User: The target is a DUF4258 domain-containing protein, and the binder is an antibody Fv.

Target sequence: MDIKKIQTKIKSGEYEISYHAEKERYAEDIDIHDLETAILNGEILEEYVHDPRGPSCLILGYSKGRPIHIVCGYTKTGWIRIITVYIPKAPKWIDEKTRAKGEKNGS

Starting design: VH: QVQLVQSGAEVKKPGASVKVSCKASGYTFTNYDIEWVRQAPRQGLEWMGEILVFRGTARLNQKFKDRVTMTRDTSTSTVYMELSSLRSEDTAVYYCARWGEGAPLAYWGQGTLVTVSS VL: DIVMTQTPLSLSVTPGQPASISCRSSQSVVRKSGFTSLYWYLHKPGQPPQLLIYEASKRASGVPDRFSGSGSGTDFTLKISRVEAEDVGVYYCMQAKQDPTTFGGGTKVEIK

Computed backbone of the complex, before any changes:
């Protein structure tokens, strides 16, 4: 997956948010602007080529200094689907870039 | 390196408006929001709001909602904060700032003194 | 609004001695995830404010390790293990958990 193509789709509004991701971002007070900003400054940390819902990736980005993890893929119409949104935290993450057990990332 | 360069000091009368500029360089302008903070003489710091640079929309401290307009010009990498209906208590140094390094307000402009006097 | 209360209002510190600044918030500044939206800034004379501490306890890039932050919930502390002449200025805590972002009233640190 290409971070610049993802960012282009976000800029044009060509994305949708799963029910799961809506619940998660609401619980963390991550509004739509925080989500968009994090993707626009984001980088791909991991790629999940074997995701049952199709290929997806993990993006790390920031809004107002807060690290945000976003898992996204493509819809069949070429839009971005935001699959999950969360704040990286222990014990799964040592810091916002480093998974505590790299071989257990689900790829 | 991230730089935020603000317009020069201004002297205004009560009831007037002031528009302070903040020119950004050293990064992709539309990827980051710009926040505005002021400090009146002998007072602490006060957050005024932020402009969401990509969308051009603002999130304002309710204290200022009716008097503050924040805009940007992507062609010049510049944001603007306009404060209307000025009062003597609006005399302050006005700062623009960008988030980064794990925090809001990480990179600051040099400040713009606005003096409101009759 | 979340009210941030700093104590003391000023400190006069002999060079090389420690200093401690308290910041209390009217509500928790810790998000449900455990992320602590509490920050410390130093405003030196003639300069814009500078970031010292983020997430209550993490030092910003270039900040000496004599600065440390701690605390949880509503009670936070900034400590300077050995105050130096370059540490003079006004220290502010700030919360960014809830809009509007709010600052403490400031603590002036002087050398004496």
């Amino acid at each position: 997956m290409d971070i610049k193509k993802i960012q282009t789709k976000i800029k044009s509004g060509e994305y949708e948010i799963s029910y799961h991701a809506e619940k998660e971002r609401y619980a963390e007070d991550i509004d739509i602007h925080d989500l968009e900003t994090a993707i626009l400054n984001g980088e791909i940390l991991e790629e999940y080529v074997h995701d049952p819902r199709g290929p997806s990736c993990l993006i790390l980005g920031y809004s107002k200094g807060r690290p945000i993890h976003i898992v996204c893929g493509y819809t069949k119409t070429g839009w971005i689907r935001i699959i999950t949104v969360y704040i990286p935290k222990a014990p799964k993450w040592i810091d916002e870039k480093t998974r505590a057990k790299g071989e257990k990332n689900g790829s | 390196q991230v730089q935020l360069v603000q317009s020069g000091a201004e002297v205004k009368k009560p009831g007037a408006s002031v528009k302070v500029s903040c020119k950004a360089s050293g990064y992709t302008f539309t990827n980051y929001d710009i926040e505005w903070v002021r400090q009146a003489p002998r007072q602490g710091l006060e957050w005024m709001g932020e402009i969401l640079v990509f969308r051009g929309t603002a999130r304002l401290n309710q204290k200022f909602k009716d008097r503050v307009t924040m805009t940007r010009d992507t062609s010049t990498s510049t944001v603007y904060m306009e404060l209307s209906s000025l009062r003597s208590e609006d005399t302050a140094v006005y700062y623009c700032a960008r988030w980064g390094e794990g925090a809001p307000l990480a990179y600051w402009g040099q400040g713009t003194l606005v003096t409101v006097s009759s | 609004d979340i009210v941030m209360t700093q104590t003391p209002l000023s400190l006069s510190v002999t060079p090389g001695q420690p200093a401690s600044i308290s910041c209390r918030s009217s509500q928790s500044v810790v998000r449900k995830s455990g992320f602590t939206s509490l920050y410390w800034y130093l405003h030196k004379p003639g300069q814009p404010p500078q970031l010292l501490i983020y997430e209550a306890s993490k030092r910003a890039s270039g900040v000496p390790d004599r600065f440390s932050g701690s605390g949880s919930g509503t009670d936070f502390t900034l400590k300077i293990s050995r105050v130096e002449a370059e540490d003079v200025g006004v220290y502010y805590c700030m919360q960014a958990k809830q809009d509007p972002t709010t600052f403490g009233g400031g603590t002036k640190v002087e050398i004496k």

Where do they meet?

Advisor: The site spans target helices bearing Lys11, His33, Glu36 and Leu40, and the strands and loop from Tyr62 to Pro67. Numbering is sequential along each chain, without an antibody scheme. All structures and verdicts here come from computed predictions, not from measurements.

User: The first round is heavy-chain G102Y + light-chain F35Y. Does this variant hold onto the target as well as the start, our baseline?

Advisor: Heavy-chain Gly102 grazes target Gly65, and light-chain Phe35 rests against target Arg66, Pro67 and Ile87. No, it is predicted to hold on far less well. No reliable pose emerges, so neither change can be singled out.

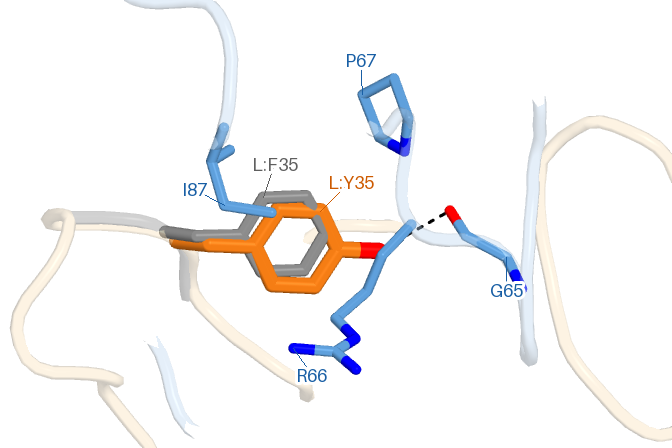
Light-chain F35Y near target Gly65, Arg66, Pro67 and Ile87, with the old side chain gray, the new one orange and target residues blue. Here and below, any dashes link polar atoms that lie close in one sampled model; the discussion ignores those that don't recur across predictions.

User: Is heavy-chain N31H + light-chain F35N a better binder than the baseline?

Advisor: Heavy-chain Asn31 hydrogen-bonds to the backbone of target Leu40, while light-chain Phe35 covers the patch around target Pro67. No, it is predicted to be much poorer. Its placement is uncertain; losing the hydrogen bond, the aromatic packing or both could be responsible.

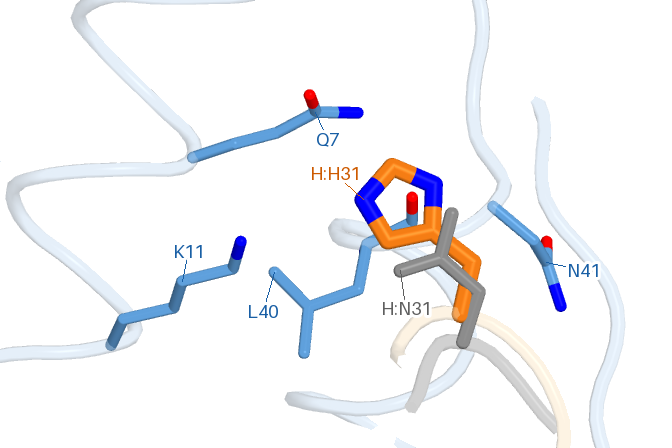
Heavy-chain N31H near target Gln7, Lys11, Leu40 and Asn41.

User: Is heavy-chain L52I worth synthesizing for tighter binding?

Advisor: Heavy-chain Leu52 leans on target His33. Probably not; predicted binding looks unchanged. Isoleucine, similarly sized and nonpolar, keeps that contact, and gains and losses elsewhere appear to cancel.

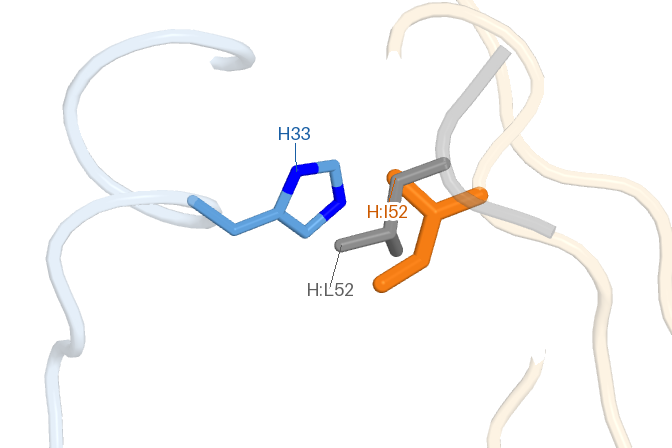
Heavy-chain L52I beside target His33.

User: Does heavy-chain F54E hold on as well as the baseline?

Advisor: Heavy-chain Phe54 lies against target Lys11 and Leu40. No, its predicted hold is far weaker. There is no dependable pose, but a carboxylate probably suits leucine and lysine's hydrocarbon stem poorly, despite the positive charge nearby.

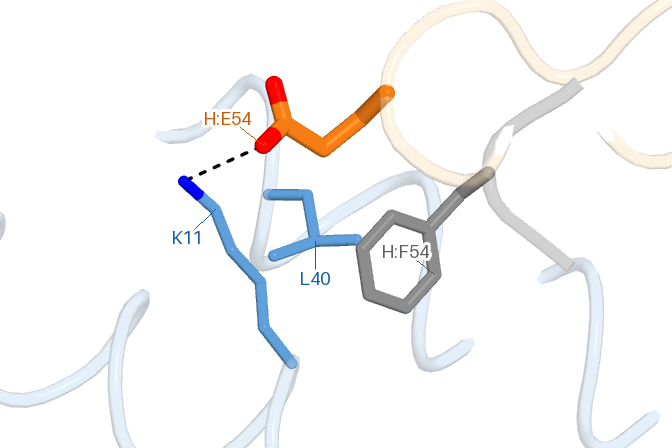
Heavy-chain F54E beside target Lys11 and Leu40.

User: Is heavy-chain N31W a better binder?

Advisor: The asparagine bonds to the backbone of target Leu40. No, this is predicted to be a poorer binder. Its contacts are unresolved, though a bulky ring plausibly cannot reproduce the small amide's bonding geometry.

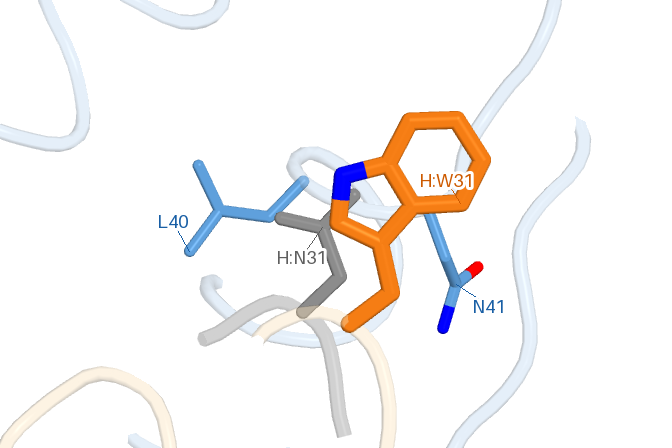
Heavy-chain N31W near target Leu40 and Asn41.

User: Would heavy-chain E50W + light-chain S33M be worth making?

Advisor: Heavy-chain Glu50 forms a salt bridge with target Lys64; light-chain Ser33 hydrogen-bonds to target Glu28 and touches Ile87. No, it is expected to bind far worse. No trustworthy pose results. Both changes remove polar partners and add bulk, so either could be at fault.

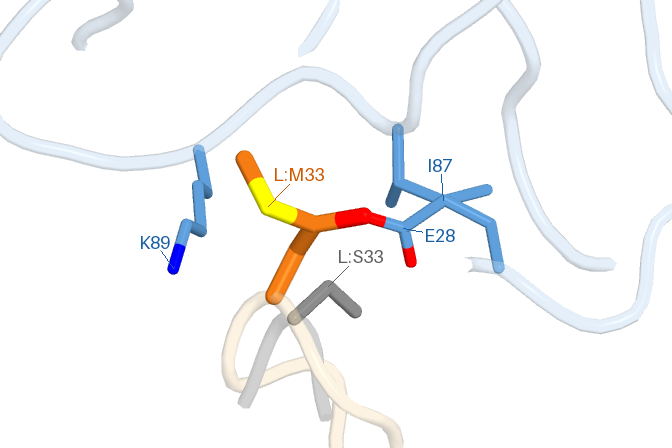
Light-chain S33M near target Glu28, Ile87 and Lys89.

User: Does heavy-chain W99Q still hold on as well?

Advisor: Heavy-chain Trp99 presses against target Thr37, Asn41, Tyr62, Ser63 and Lys64. Yes, and far better in the prediction, making this the new baseline. Glutamine hydrogen-bonds to the target backbone at Tyr62, Lys64 and Gly65 while still touching Tyr62 and Ser63. Its amide both donates and accepts hydrogen bonds, which likely suits this exposed backbone better than a large ring. Heavy-chain Tyr32 and Glu101 also gain contacts.

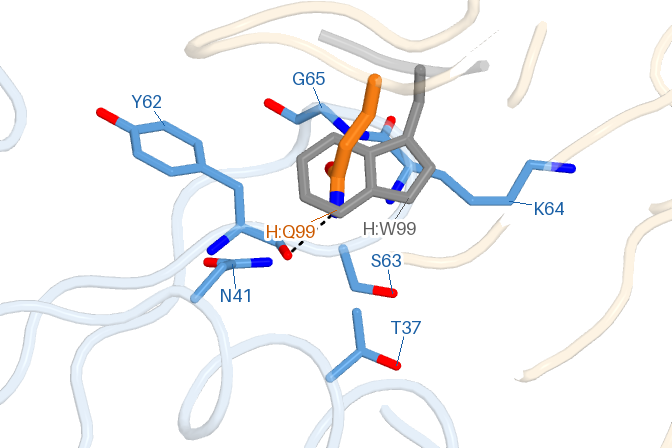
Heavy-chain W99Q among target Thr37, Asn41 and Tyr62 through Gly65.

User: Is heavy-chain R55G + light-chain Y39F better than that baseline?

Advisor: Heavy-chain Arg55 pairs with target Glu36, and light-chain Tyr39 just brushes target Lys64. No, predicted binding is much poorer. With no settled pose, the missing salt bridge, glycine's flexibility and the lost hydroxyl all remain possible causes.

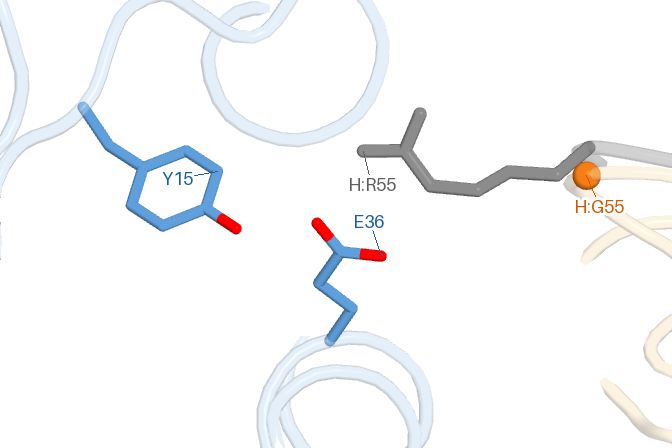
Heavy-chain R55G near target Tyr15 and Glu36.

User: Is heavy-chain L52H + Q99L worth synthesizing?

Advisor: Heavy-chain Leu52 touches target His33, and heavy-chain Gln99 bonds to the target backbone. No, it is predicted to bind worse. Histidine keeps the His33 contact and bonds to target Glu36, but leucine merely touches target Ser63. Heavy-chain Asp33 also lets go of target His33. Losing the backbone bonds is a plausible cause, though this round does not isolate it.

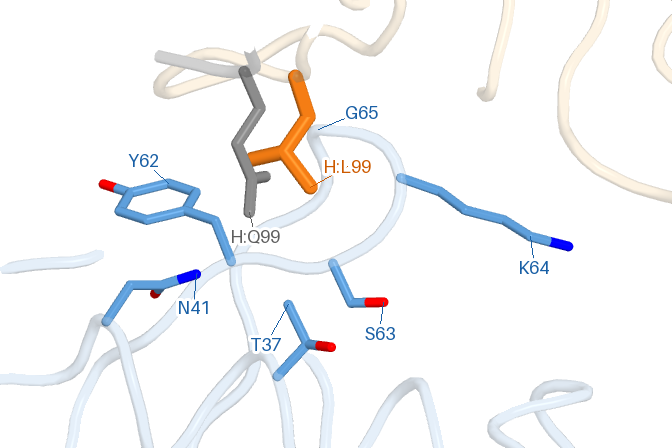
Heavy-chain Q99L among target Thr37, Asn41 and Tyr62 through Gly65.

User: Does heavy-chain L52I + E101G hold on as well as the baseline?

Advisor: Heavy-chain Leu52 meets target His33; heavy-chain Glu101 lies against target Tyr62 and pairs with target Lys97. Yes, it is predicted to hold on even better, and both changes join the baseline. Isoleucine still meets His33, while glycine makes no lasting contact. The contacts do not explain the gain. Since L52I alone was neutral earlier, glycine may help the loop settle, but that comparison had a different baseline.

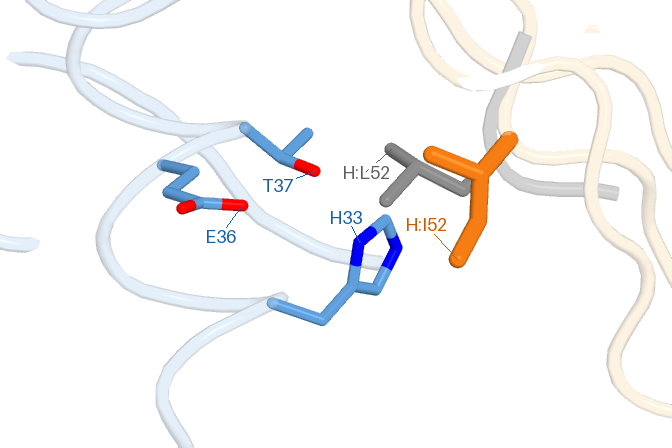
Heavy-chain L52I near target His33, Glu36 and Thr37.

User: Is heavy-chain R55V a better binder?

Advisor: The arginine forms a salt bridge with target Glu36. No, it is computed to be poorer. Valine touches target His33 instead, and heavy-chain Thr30, Asn31 and Asp33 lose hydrogen bonds. The charge pair probably helps position the antibody along the helices.

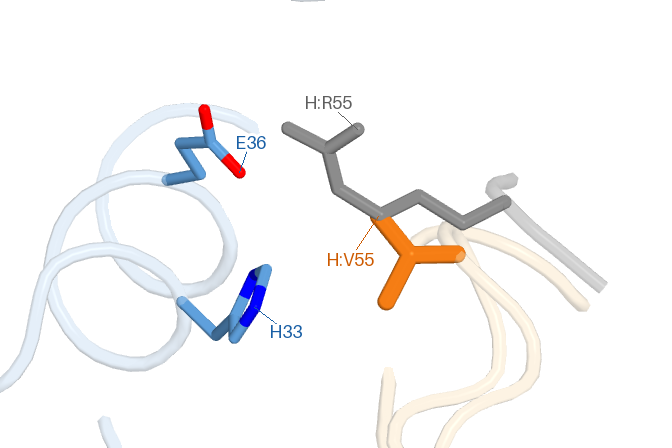
Heavy-chain R55V beside target His33 and Glu36.

User: Is light-chain R31Y worth making for tighter binding?

Advisor: Light-chain Arg31 pairs with target Asp29 but also sits against the positively charged target Arg66. Yes, likely worth it: predicted binding improves, and the baseline takes this change. Tyrosine keeps the Arg66 packing without the repulsion, which apparently outweighs the lost salt bridge. Light-chain Tyr39 also gains a hydrogen bond to the backbone of target Lys64.

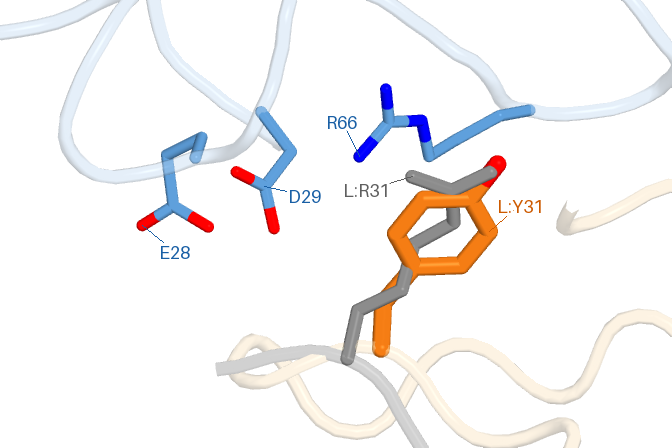
Light-chain R31Y near target Glu28, Asp29 and Arg66.

User: Does heavy-chain P104Y hold on as well as before?

Advisor: Heavy-chain Pro104 rests on target Lys64. Yes, just as well by prediction, so the baseline stays. Tyrosine makes the same contact, and its extra bulk seems to find no further partner.

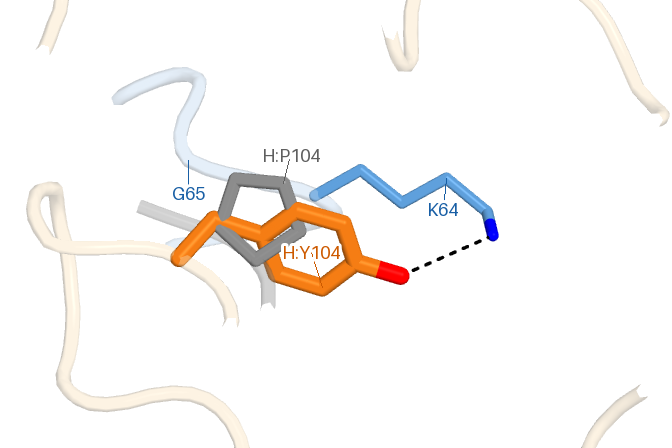
Heavy-chain P104Y beside target Lys64 and Gly65.

User: Is light-chain A96S better than the baseline?

Advisor: Light-chain Ala96 scarcely reaches target Lys64. No, they are predicted to be on par. Serine remains just as peripheral, with no evident target partner for its hydroxyl.

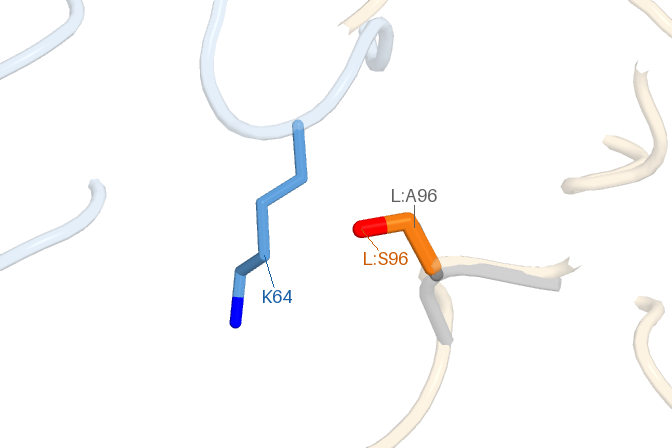
Light-chain A96S near target Lys64.

User: Is heavy-chain G102V + light-chain S33R worth synthesizing?

Advisor: Heavy-chain Gly102 skims target Tyr62 and Gly65, and light-chain Ser33 touches target Ile87. Probably not; computed binding looks unchanged. Valine settles against Tyr62, and arginine forms salt bridges with target Glu24 and Glu28. However, heavy-chain Gln99 loses its bond to the backbone of target Lys64, perhaps offsetting those gains.

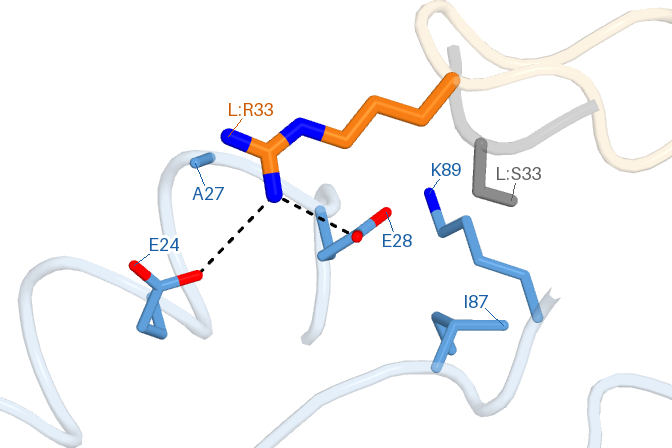
Light-chain S33R among target Glu24, Ala27, Glu28, Ile87 and Lys89.

User: Does heavy-chain G102K keep the baseline's hold?

Advisor: The glycine lightly contacts target Tyr62 and Gly65. Yes, the modelled hold is about equal. Lysine lies along Tyr62 and pairs with target Glu96, while heavy-chain Gln99 loses its bonds to the target backbone at Tyr62 and Lys64. This again looks like a trade.

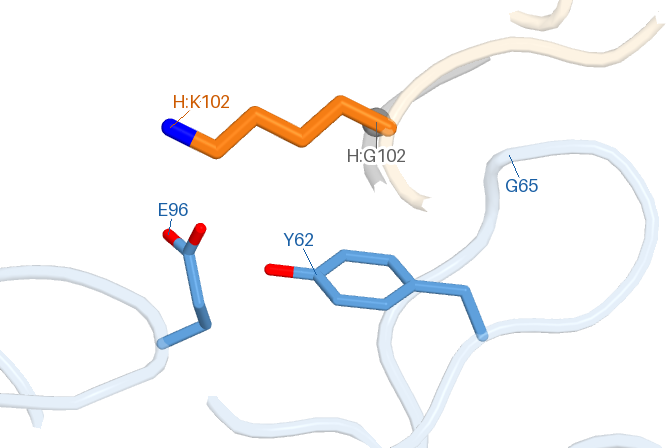
Heavy-chain G102K near target Tyr62, Gly65 and Glu96.

User: Is light-chain F35Y alone a better binder?

Advisor: Light-chain Phe35 now covers target Gly65, Arg66 and Pro67. No, the prediction puts it on par with the baseline. Tyrosine preserves that packing and bonds to the Gly65 backbone, which may only repay the cost of taking its hydroxyl out of water.

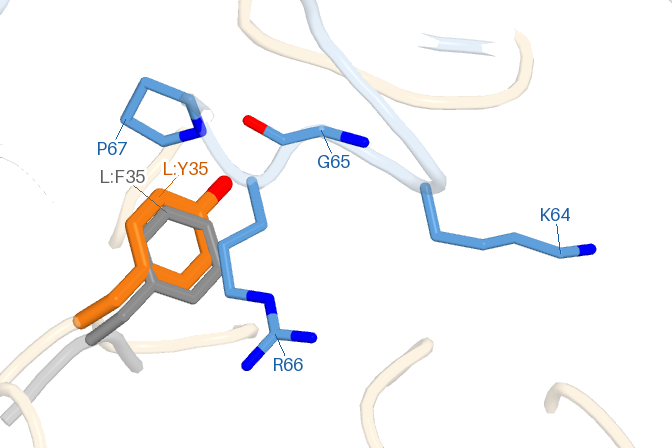
Light-chain F35Y beside target Lys64 through Pro67.

User: Would heavy-chain T30Q + I52L be worth making?

Advisor: Heavy-chain Thr30 hydrogen-bonds to target Lys11, and heavy-chain Ile52 contacts target His33. No, it is expected to bind worse. Glutamine only grazes target Lys11 and Leu40, while leucine keeps the His33 contact. The lost bond may matter, but so may the side chain's shape at heavy-chain position 52.

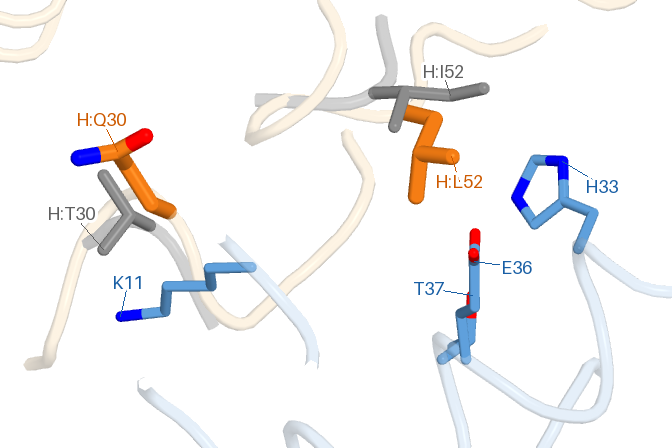
Heavy-chain T30Q + I52L near target Lys11, His33, Glu36 and Thr37.

User: Which design comes out best overall?

Advisor: The one carrying heavy-chain L52I + W99Q + E101G and light-chain R31Y. It has a confidently modelled interface and is predicted to bind far better than the start.

Its sequence: VH: QVQLVQSGAEVKKPGASVKVSCKASGYTFTNYDIEWVRQAPRQGLEWMGEIIVFRGTARLNQKFKDRVTMTRDTSTSTVYMELSSLRSEDTAVYYCARQGGGAPLAYWGQGTLVTVSS VL: DIVMTQTPLSLSVTPGQPASISCRSSQSVVYKSGFTSLYWYLHKPGQPPQLLIYEASKRASGVPDRFSGSGSGTDFTLKISRVEAEDVGVYYCMQAKQDPTTFGGGTKVEIK

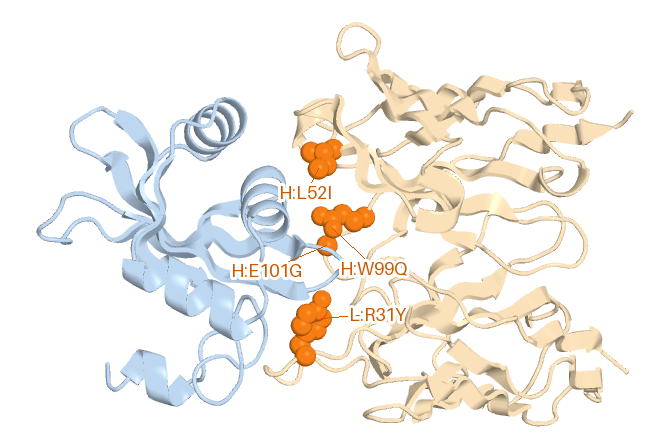
The whole final complex, with the target pale blue, the binder pale orange and side chains that differ from the start as orange spheres.

User: What does this target want from a binder?

Advisor: Around the target's Lys64 loop, the predictions favor glutamine at heavy-chain 99 to bond with the backbone, and aromatic rings at light-chain 31 and 35 against target Arg66. Heavy-chain Glu50 and light-chain Asp99 supply negative partners for that lysine.

Along the helices, they favor small polar heavy-chain Thr30 and Asn31, nonpolar heavy-chain Phe54 against target Lys11 and Leu40, and positive heavy-chain Arg55 opposite target Glu36. Heavy-chain Ile52 and Gly101 are favored together.

They argue against tryptophan at heavy-chain 31 or 99, an acid at heavy-chain 54, and a positive charge beside target Arg66. Extra contacts bring no predicted benefit in the variants that also lose backbone bonds from heavy-chain Gln99.